Sequential substitutions in a nanobody directed at a pyridoxamine 5'-phosphate oxidase N-terminal domain-containing protein

The target was the Pyridoxamine 5'-phosphate oxidase N-terminal domain-containing protein.

Target sequence: MRRNNALMQQRPSERLQKSLDTALQRGTSVVLATVSADGTPSTAFCTWVISTGPQTIALALDSRGTAYRNIASENRLVAIEVLADNLILSVRARASIIKTQLRSVPFPCALVEAAVIDVRDHGVRGVHFSAPHYVFPDGKDHRAEVERSIFEELREIQPGAER

Starting nanobody (VHH), numbered sequentially along the chain: EVQLQESGGGLVQAGGSLRLSCAASGSTSSIEFMGWYRQAPGKQREVVAVIDRSGRTNYVDSVKGRFTISRDNAKNTVYLQMNSLKPEDTAVYYCNVLFDDYDLTQEWGKGTLVTVSS

A model of the two together, with the target as the first chain:
């Protein structure tokens, strides 16, 4: 009898985990996929996402949004598509709400931790990929300051510390 | 420009209550969020409560159930009702507004001191 224990016993490869950690430094675009209680999938485009440990991702999510509501319900299994230059990673993870309000921003924004289950390479061999980037009109220093504060708060999370 | 005027701070015994007010004047039409931050000695400034244009609220976990934020859009005024005050609530409380723009522009009040004695 052969059971499908390869997925149950495997951890992300050291190479893929290092690629994930490097890609999730600051401002990398991801698509977060969540599922509602009735099974309906939805996606959110996110850039406030950082790797905080070998298998831990922290996200800042608008707590009025669908992604937050889905995670706050019973469907905490999420997928994260990481879109970096020459790197496309698919991450499956289990999400937990760590703080219902970030201390560093004046709008409804929660801190969510994603415990990584697996990482898969979605790149195409021999093909270059250009990641999406926000382009803002002439720069404003306020957004950069707010974003720096958000990332500082995300980095304070110890893996698995507050569930 | 927007100017923010706080009032209502002071000295209060543990278990007591205070109500903070902040009136916004000037170019107020693009204010999306109003809220309160606080900064205790030796600590980082932190958000306490926020409220959007439609009246939806959010609170830092340490004040839930004790503090209530409310907003009067006609007066462009935000309030913070602080009940069951603890010495840990001692801080300078700052009014804050966030504008509806991509740059996340904010304006800050000068702050009002709240001291909770044990």
């Amino acid at each position: 009898m052969r059971r499908n224990n390869a997925l149950m016993q495997q951890r992300p490869s050291e190479r893929l985990q290092k690629s994930l950690d490097t890609a999730l430094q600051r401002g990398t675009s991801v698509v977060l996929a969540t599922v509602s209680a009735d099974g309906t999938p939805s996606t959110a485009f996110c850039t406030w996402v950082i790797s905080t440990g070998p298998q831990t991702i922290a996200l800042a999510l608008d707590s009025r949004g669908t992604a937050y509501r889905n995670i706050a319900s019973e469907n905490r299994l999420v997928a994260i598509e990481v879109l970096a230059d020459n790197l496309i990673l698919s991450v499956r993870a289990r999400a937990s709400i760590i703080k219902t309000q970030l201390r560093s921003v004046p709008f409804p924004c929660a801190l969510v931790e994603a415990a990584v289950i697996d990482v898969r390479d979605h790149g195409v061999r021999g093909v270059h990929f250009s990641a999406p980037h926000y382009v803002f009109p002439d720069g404003k220093d306020h957004r950069a300051e707010v974003e720096r504060s958000i990332f500082e708060e995300l980095r304070e999370i110890q893996p698995g510390a507050e569930r | 420009e927007v100017q923010l005027q706080e009032s209502g701070g002071g000295l209060v015994q543990a278990g007591g209550s205070l109500r903070l007010s902040c009136a916004a004047s000037g170019s107020t039409s693009s204010i999306e969020f109003m809220g309160w931050y606080r900064q205790a000695p030796g600590k980082q400034r932190e958000v306490v409560a926020v409220i959007d244009r439609s009246g939806r609220t959010n609170y830092v976990d340490s004040v839930k159930g004790r503090f209530t934020i409310s907003r009067d859009n006609a007066k462009n005024t935000v309030y913070l009702q602080m009940n069951s005050l603890k010495p840990e609530d001692t801080a300078v409380y700052y009014c804050n507004v966030l504008f509806d723009d991509y740059d996340l522009t904010q304006e800050w009040g000068k702050g009002t001191l709240v001291t909770v004695s044990s």

The structures and binding effects described here were all inferred by computation; none was observed in an experiment.

In the N58T/Y102P mutant, made on the starting design, the interaction with the target was predicted to be greatly weakened, and the starting design remained the working design. N58, in CDR2, had hydrogen-bonded to the backbone of target T100 and to target Q101, and had packed against target P108. Y102, in CDR3, had packed on target F136, P137 and K140 and had hydrogen-bonded to the backbone of target D138, while its own backbone bonded to target R143. The mutant complex could not be modelled with confidence, so no new contacts can be described. Proline has neither an aromatic ring nor a hydroxyl, which may have contributed, but the two substitutions were not separated.

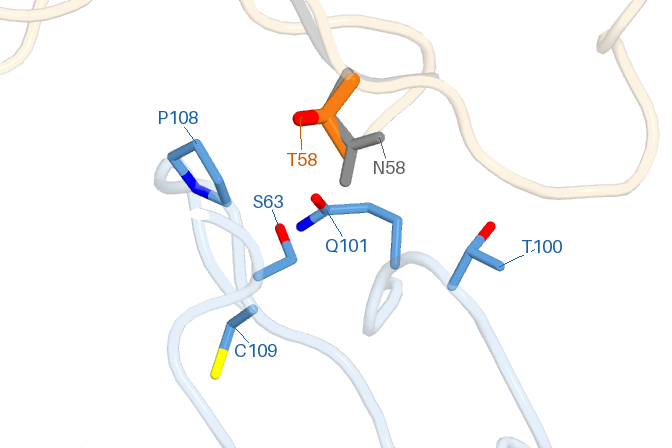
Close-up of N58T with target residues S63, T100, Q101, P108 and C109; the old side chain is gray, the new one orange and the target blue. Here and below, any dashes link polar atoms that lie close in one sampled model; some don't hold up in repeat predictions, and the text doesn't count them.

As far as binding the target goes, V50I was predicted to be beneficial, and it was carried into the working design. This CDR2 residue packed on target P106, F107 and P108 both before and after the change. Isoleucine is slightly larger than valine and equally apolar, so a somewhat fuller contact with this greasy surface is a plausible reason. Elsewhere, target R64 exchanged its salt bridge with binder D52 for one with binder E32, and binder D61 gained a hydrogen bond to the backbone of target T100.

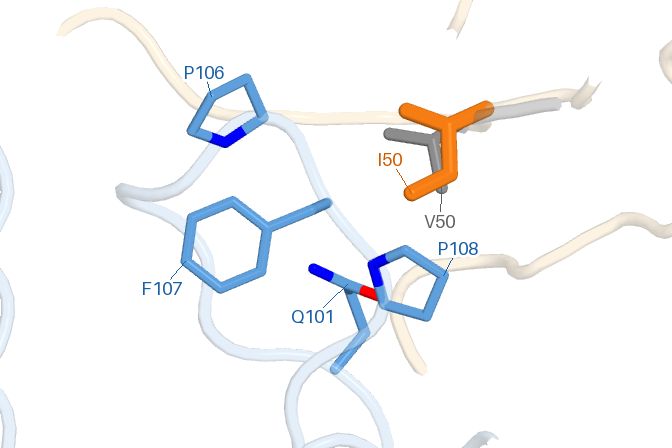
Close-up of V50I with target residues Q101, P106, F107 and P108.

Against the target, the D103H/L104Q mutant was predicted to perform far worse than the working design, and it was not adopted. Both residues lie in CDR3. D103 had packed on target K140 and H142, its side chain had hydrogen-bonded to the backbone of target H142 and R143, and its backbone had paired with that of R143. L104 had packed on target R143 and V146. The model offered no reliable placement for the replacements. The pair removed an acidic group from a basic neighbourhood and put a polar side chain where an apolar one had been, either of which could have been costly.

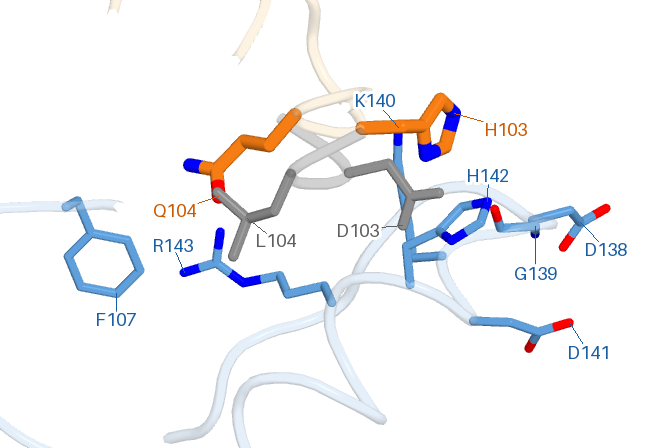
Close-up of D103H/L104Q, laid onto the pose of the earlier design, with target residues F107, D138, G139, K140, D141, H142 and R143.

For Y59H/L98V, the predicted effect on binding was strongly unfavorable, and the working design was retained. Y59, in CDR2, had made only marginal contact with target T100 and Q101, whereas L98, in CDR3, had packed on target P106 and F107. The new interface was not predicted confidently. Valine is smaller than leucine and may have filled the space beside P106 and F107 less well, although a contribution from Y59H cannot be excluded.

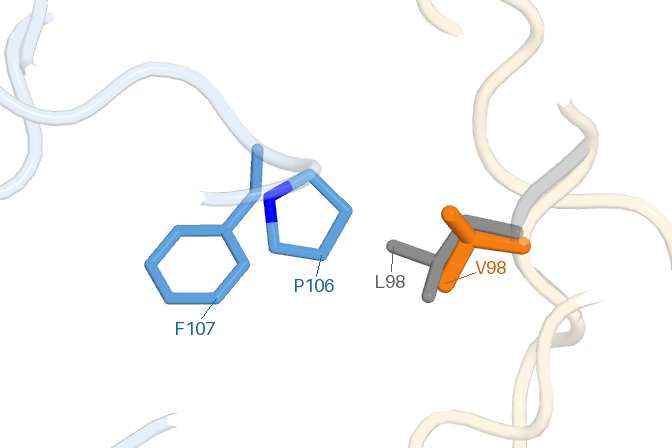
Close-up of L98V with target residues P106 and F107.

In the L98Y/L104T mutant, the interaction with the target was predicted to be severely weakened, so the working design did not change. These CDR3 leucines had covered two separate places, L98 on target P106 and F107, and L104 on target R143 and V146. No trustworthy arrangement emerged for either new side chain. Both substitutions introduced a hydroxyl group at an apolar contact, a possible reason for the loss, but their separate effects are unknown.

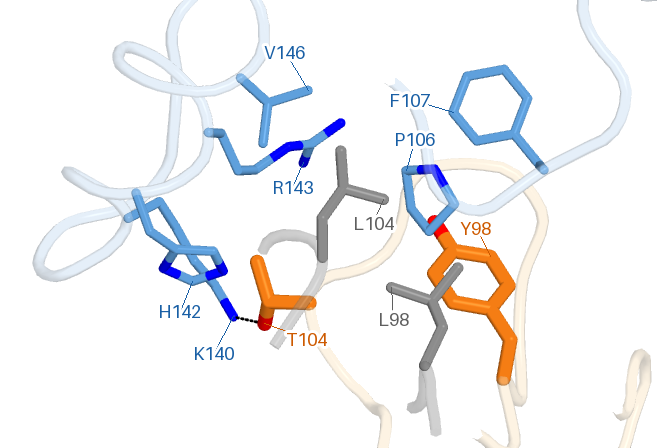
Close-up of L98Y/L104T with target residues P106, F107, K140, H142, R143 and V146.

As far as binding the target goes, N58K/L98F was predicted to be highly detrimental, and it was set aside. N58 still held its hydrogen bonds to the T100 backbone and to Q101 of the target, along with its packing on P108, and L98 still packed on target P106 and F107. The contacts of K58 and F98 could not be established. Lysine added positive charge to a CDR2 that already placed binder R56 close to target R64, so repulsion is one possible explanation. The bulkier phenylalanine may also have mattered.

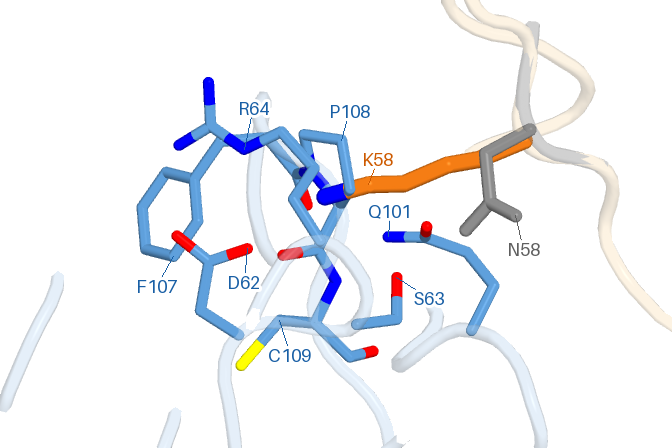
Close-up of N58K, laid onto the pose of the earlier design, with target residues D62, S63, R64, Q101, F107, P108 and C109.

Against the target, the F33I/N58V mutant was predicted to perform better than the working design, and both substitutions were carried forward. In CDR1, F33 had packed on target R64 and P108, while I33 packed on target F107. In CDR2, V58 gave up the hydrogen bonds of N58 to target T100 and Q101 but packed on Q101 and P108. Binder D52 regained a salt bridge with target R64, and Y102 regained contacts with target F136 and the D138 backbone. Y37 lost its packing on target P106, and D61 its bond to the T100 backbone. Better apolar contact may have outweighed the lost polar ones, but the gain cannot be assigned to either substitution.

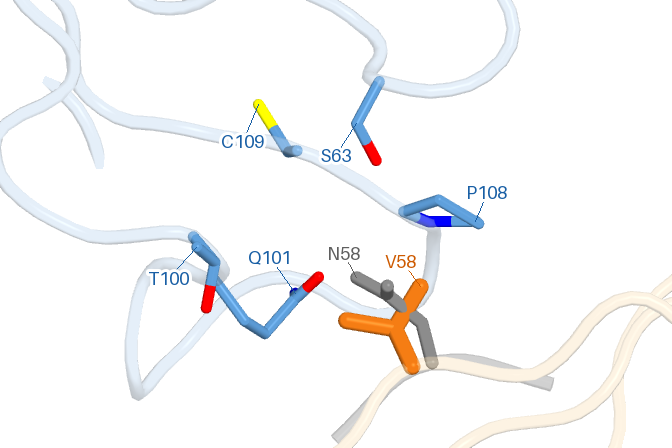
Close-up of N58V with target residues S63, T100, Q101, P108 and C109.

For Y102G/Q106M, the predicted effect on binding was strongly unfavorable, and the working design stood. In CDR3, Y102 had packed on target F136 and P137 and hydrogen-bonded to the backbone of D138 and G139. G102 kept only the bond from its own backbone to target R143. M106 packed on target P106, as Q106 had. The salt bridge between binder E32 and target R64 disappeared, as did the contacts of binder V47 with target R103, while Y37 gained packing on P106. The absence of any side chain at position 102 is a likely contributor, though Q106M was not tested apart from it.

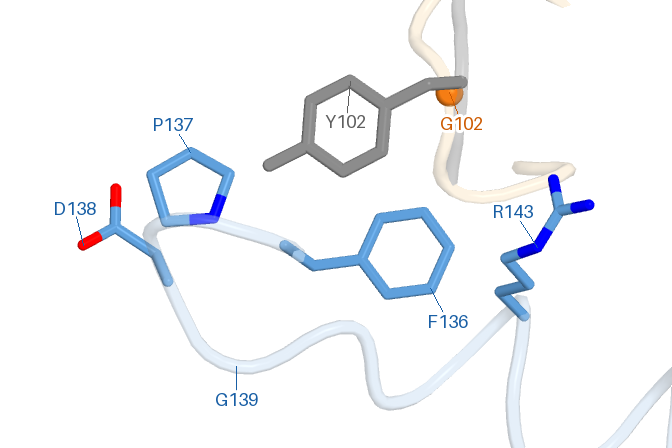
Close-up of Y102G with target residues F136, P137, D138, G139 and R143.

In the I33R/T105V mutant, the interaction with the target was predicted to be greatly weakened, and neither substitution was kept. I33, in CDR1, had packed on target F107. T105, in CDR3, had lain at the margin, with slight contact to target H142. The modelled complex was too uncertain to show what replaced these contacts. Exchanging an apolar side chain for a charged one beside F107 probably did more harm than the change at the margin, but this remains an inference from a paired test.

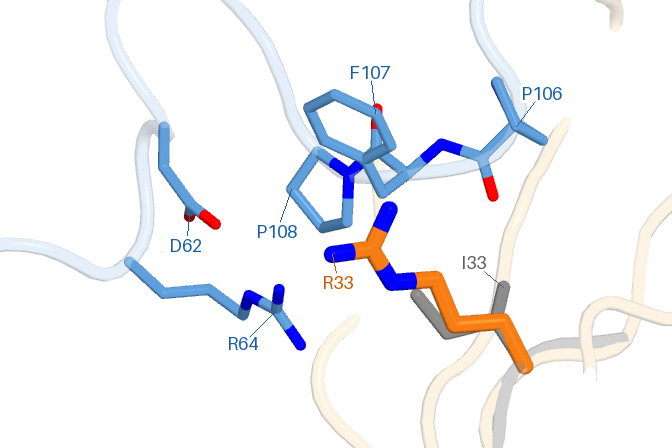
Close-up of I33R, laid onto the pose of the earlier design, with target residues D62, R64, P106, F107 and P108.

As far as binding the target goes, I33F/Y102G was predicted to be detrimental, and the working design was left as it was. F33 contacted target R64, F107 and P108, more residues than I33 had touched. G102 lost the tyrosine's contacts with target F136, P137, D138 and G139, keeping only its backbone bond to R143. Binder I50 exchanged packing on target P108 for packing on P106, Y37 gained P106, and the salt bridge between D52 and target R64 was lost. The missing tyrosine side chain may explain the decline, although the part played by I33F is unresolved.

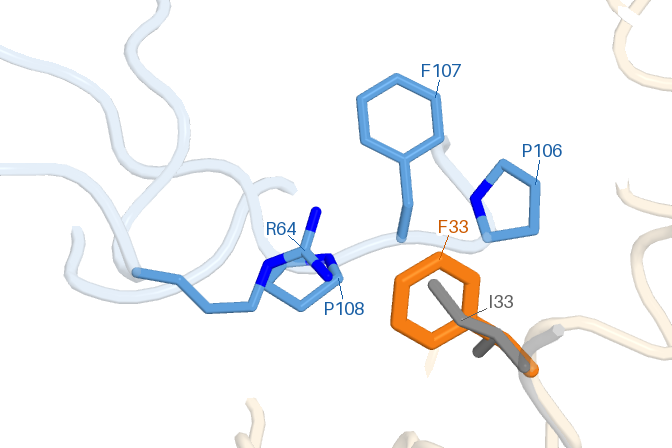
Close-up of I33F with target residues R64, P106, F107 and P108.

Against the target, the D52P/Y102Q mutant was predicted to perform far worse than the working design, and it was discarded. D52, in CDR2, had formed a salt bridge with target R64, whereas P52 packed on target P108. In CDR3, Q102 had only marginal contact with target K140 and R143 in place of the many contacts of Y102. The salt bridge from binder E32 to R64 and the packing of R56 on R64 were lost as well. The mutant thus gave up both a negative charge facing R64 and an aromatic ring, and the two losses cannot be weighed separately.

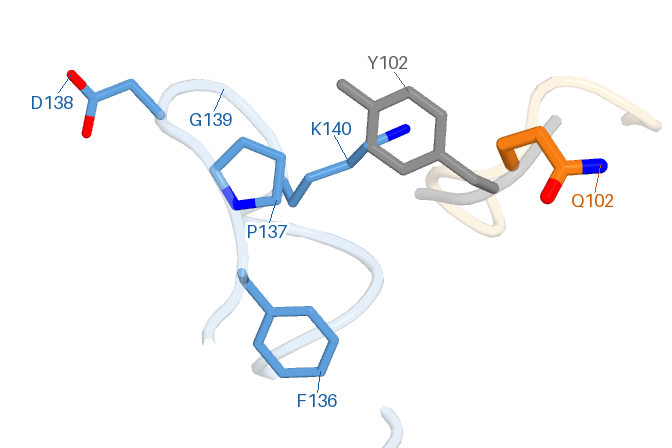
Close-up of Y102Q with target residues F136, P137, D138, G139 and K140.

For N96W/D103Y, the predicted effect on binding was strongly unfavorable, and the working design was unchanged. Both positions are in CDR3. N96 had only grazed target P106, but D103 had packed on target K140 and H142, with side-chain hydrogen bonds to the backbone of D141, H142 and R143 and a backbone pairing with R143. Neither new residue could be placed confidently. Tyrosine is larger than aspartate and lacks its charge, a plausible source of the loss, though the bulky W96 may have contributed.

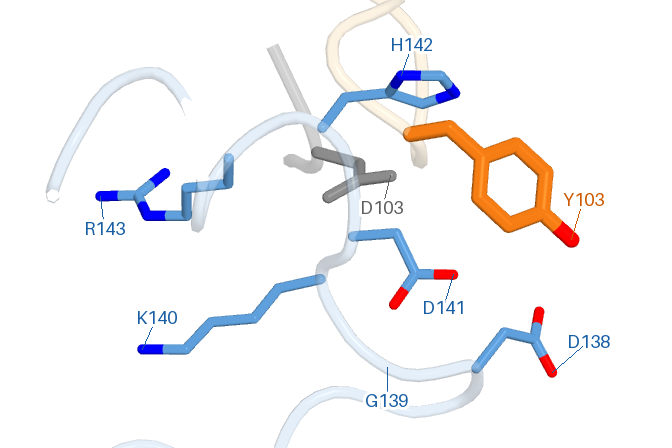
Close-up of D103Y, laid onto the pose of the earlier design, with target residues D138, G139, K140, D141, H142 and R143.

In the I50R/N96R mutant, the interaction with the target was predicted to be severely weakened, and the working design was retained. I50, in CDR2, had packed on target F107 and P108, and N96, in CDR3, had lain at the edge of P106. The resulting interface was left unresolved by the model. Two positive charges had been introduced beside an apolar surface that offers them no evident partner, which may account for the result.

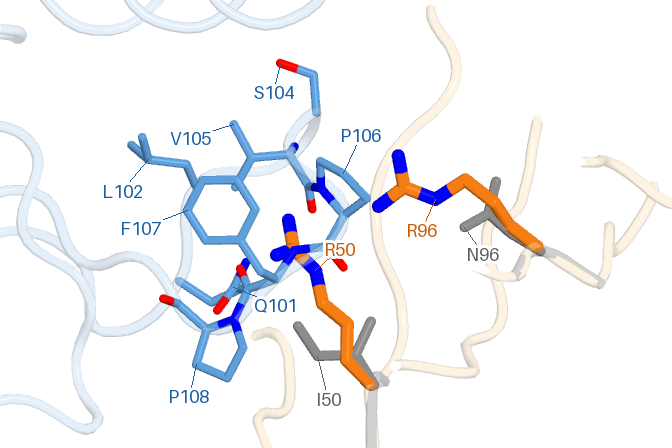
Close-up of I50R/N96R, laid onto the pose of the earlier design, with target residues Q101, L102, S104, V105, P106, F107 and P108.

As far as binding the target goes, Y59L/D103G was predicted to be highly detrimental, and it was not carried forward. Y59, in CDR2, had touched target T100 only lightly, while D103 had kept its packing on K140 and H142 and its hydrogen bonds along D141, H142 and R143 of the target. No dependable pose was obtained. Glycine has no side chain with which to replace the aspartate's contacts, a probable cause of at least part of the loss.

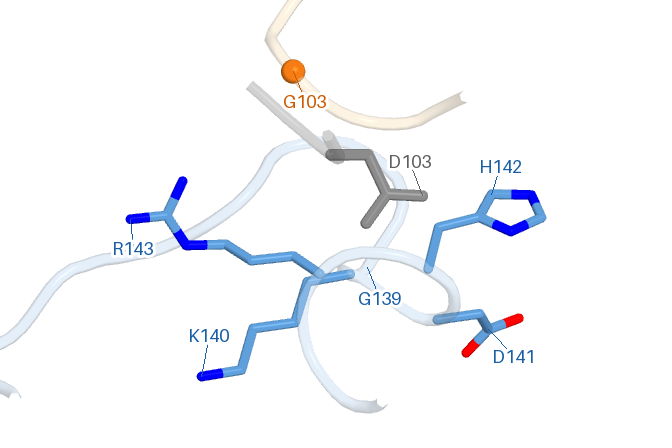
Close-up of D103G, laid onto the pose of the earlier design, with target residues G139, K140, D141, H142 and R143.

Against the target, the Y102H mutant was predicted to perform worse than the working design, which therefore stayed in place. This substitution was made alone, so the effect belongs to position 102. H102 kept the bond from its backbone to target R143 but lost the packing on target F136 and P137 and the side-chain bonds to the backbone of D138 and G139. Histidine is aromatic but smaller than tyrosine and lacks its phenol group, so it may not have been able to make the same set of contacts.

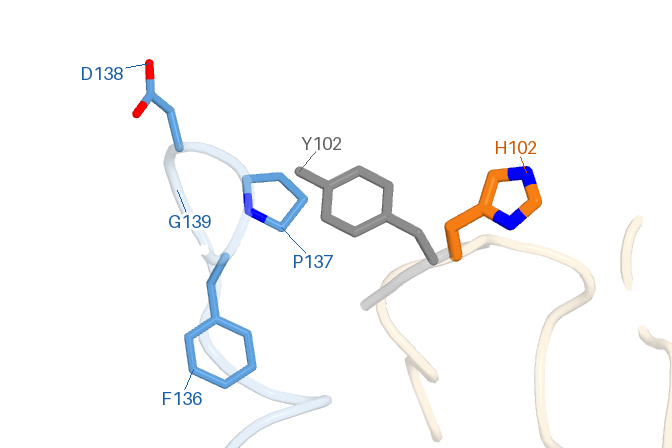
Close-up of Y102H with target residues F136, P137, D138 and G139.

For V58I, the predicted effect on binding was unfavorable, and V58 was kept. This was also a single substitution. The CDR2 side chain packed on target Q101 and P108 before and after, so the listed contacts do not explain the decline. The extra bulk of isoleucine may have fitted less well here.

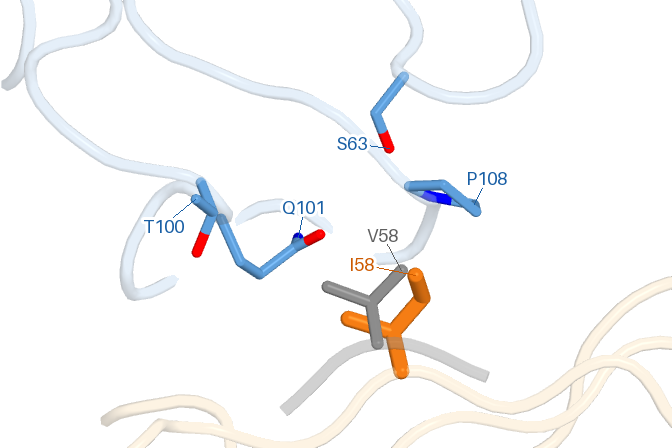
Close-up of V58I with target residues S63, T100, Q101 and P108.

In the I50V/V58S mutant, the interaction with the target was predicted to be strengthened, and both substitutions entered the working design. V50 packed on target F107 and P108, as I50 had. S58 hydrogen-bonded to target Q101 and still packed on P108. Binder Y37 gained packing on target P106, D52 packed on R64, and the backbone of Y59 bonded to T100, while Q44 lost its hydrogen bond to target R103. A small polar side chain at position 58 may have suited Q101, but the benefit cannot be divided between the two changes.

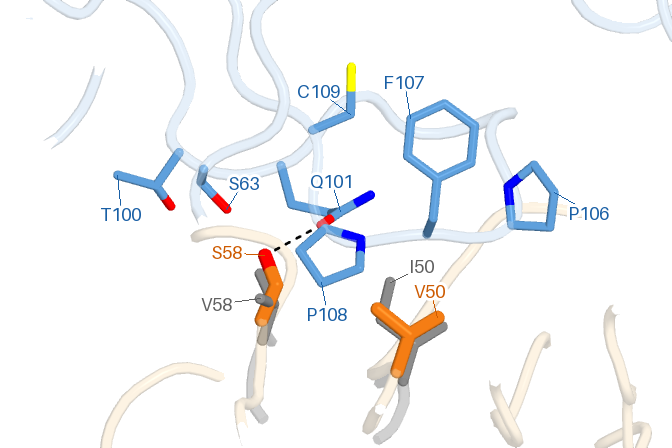
Close-up of I50V/V58S with target residues S63, T100, Q101, P106, F107, P108 and C109.

This I50V/V58S mutant was the best design overall, and its predicted binding was far better than that of the starting design. Because position 50 had returned to valine, it differed from the start only by F33I and N58S.

Sequence of the best design: EVQLQESGGGLVQAGGSLRLSCAASGSTSSIEIMGWYRQAPGKQREVVAVIDRSGRTSYVDSVKGRFTISRDNAKNTVYLQMNSLKPEDTAVYYCNVLFDDYDLTQEWGKGTLVTVSS

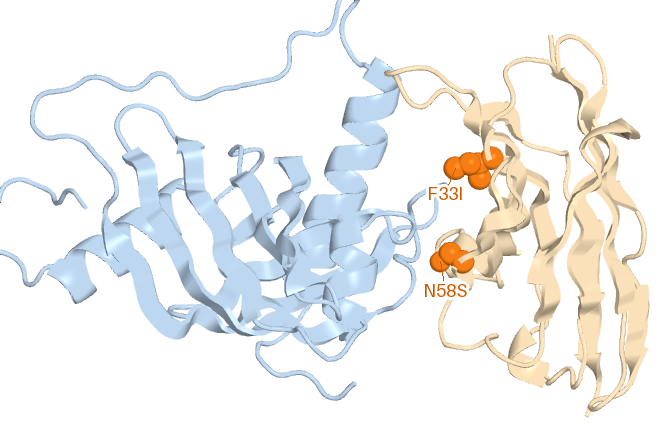
The whole complex of the best design, with the target in pale blue, the binder in pale orange and the side chains that differ from the start as orange spheres.

Taken together, the predictions favor a binder that meets this target with distinct chemistry in different places. At position 102 they favor tyrosine, which reaches target F136 and P137 and the backbone of D138 and G139. Histidine alone was worse there, and glycine, glutamine and proline appeared only in mutants that declined. At position 103 they favor aspartate beside target K140, H142 and R143; histidine, tyrosine and glycine all accompanied large losses, though never alone.

Against target P106, F107 and P108, the predictions favor apolar side chains: leucine at 98, valine or isoleucine at 50, and isoleucine at 33. Isoleucine improved on valine at 50 when tested alone, yet valine returned in the best design alongside S58, so the choice may depend on its neighbours. Leucine at 104, on target R143 and V146, also appears worth keeping, although its replacements were tested only in pairs. At position 58, serine or valine seems preferable to isoleucine, and serine adds a hydrogen bond to Q101. Acidic residues at 32 and 52 suit target R64.

What the predictions advise against is arginine at 33 or 50, lysine at 58, and the loss of the side chain at 102 or 103. Except at position 102, these warnings rest on paired substitutions and remain provisional.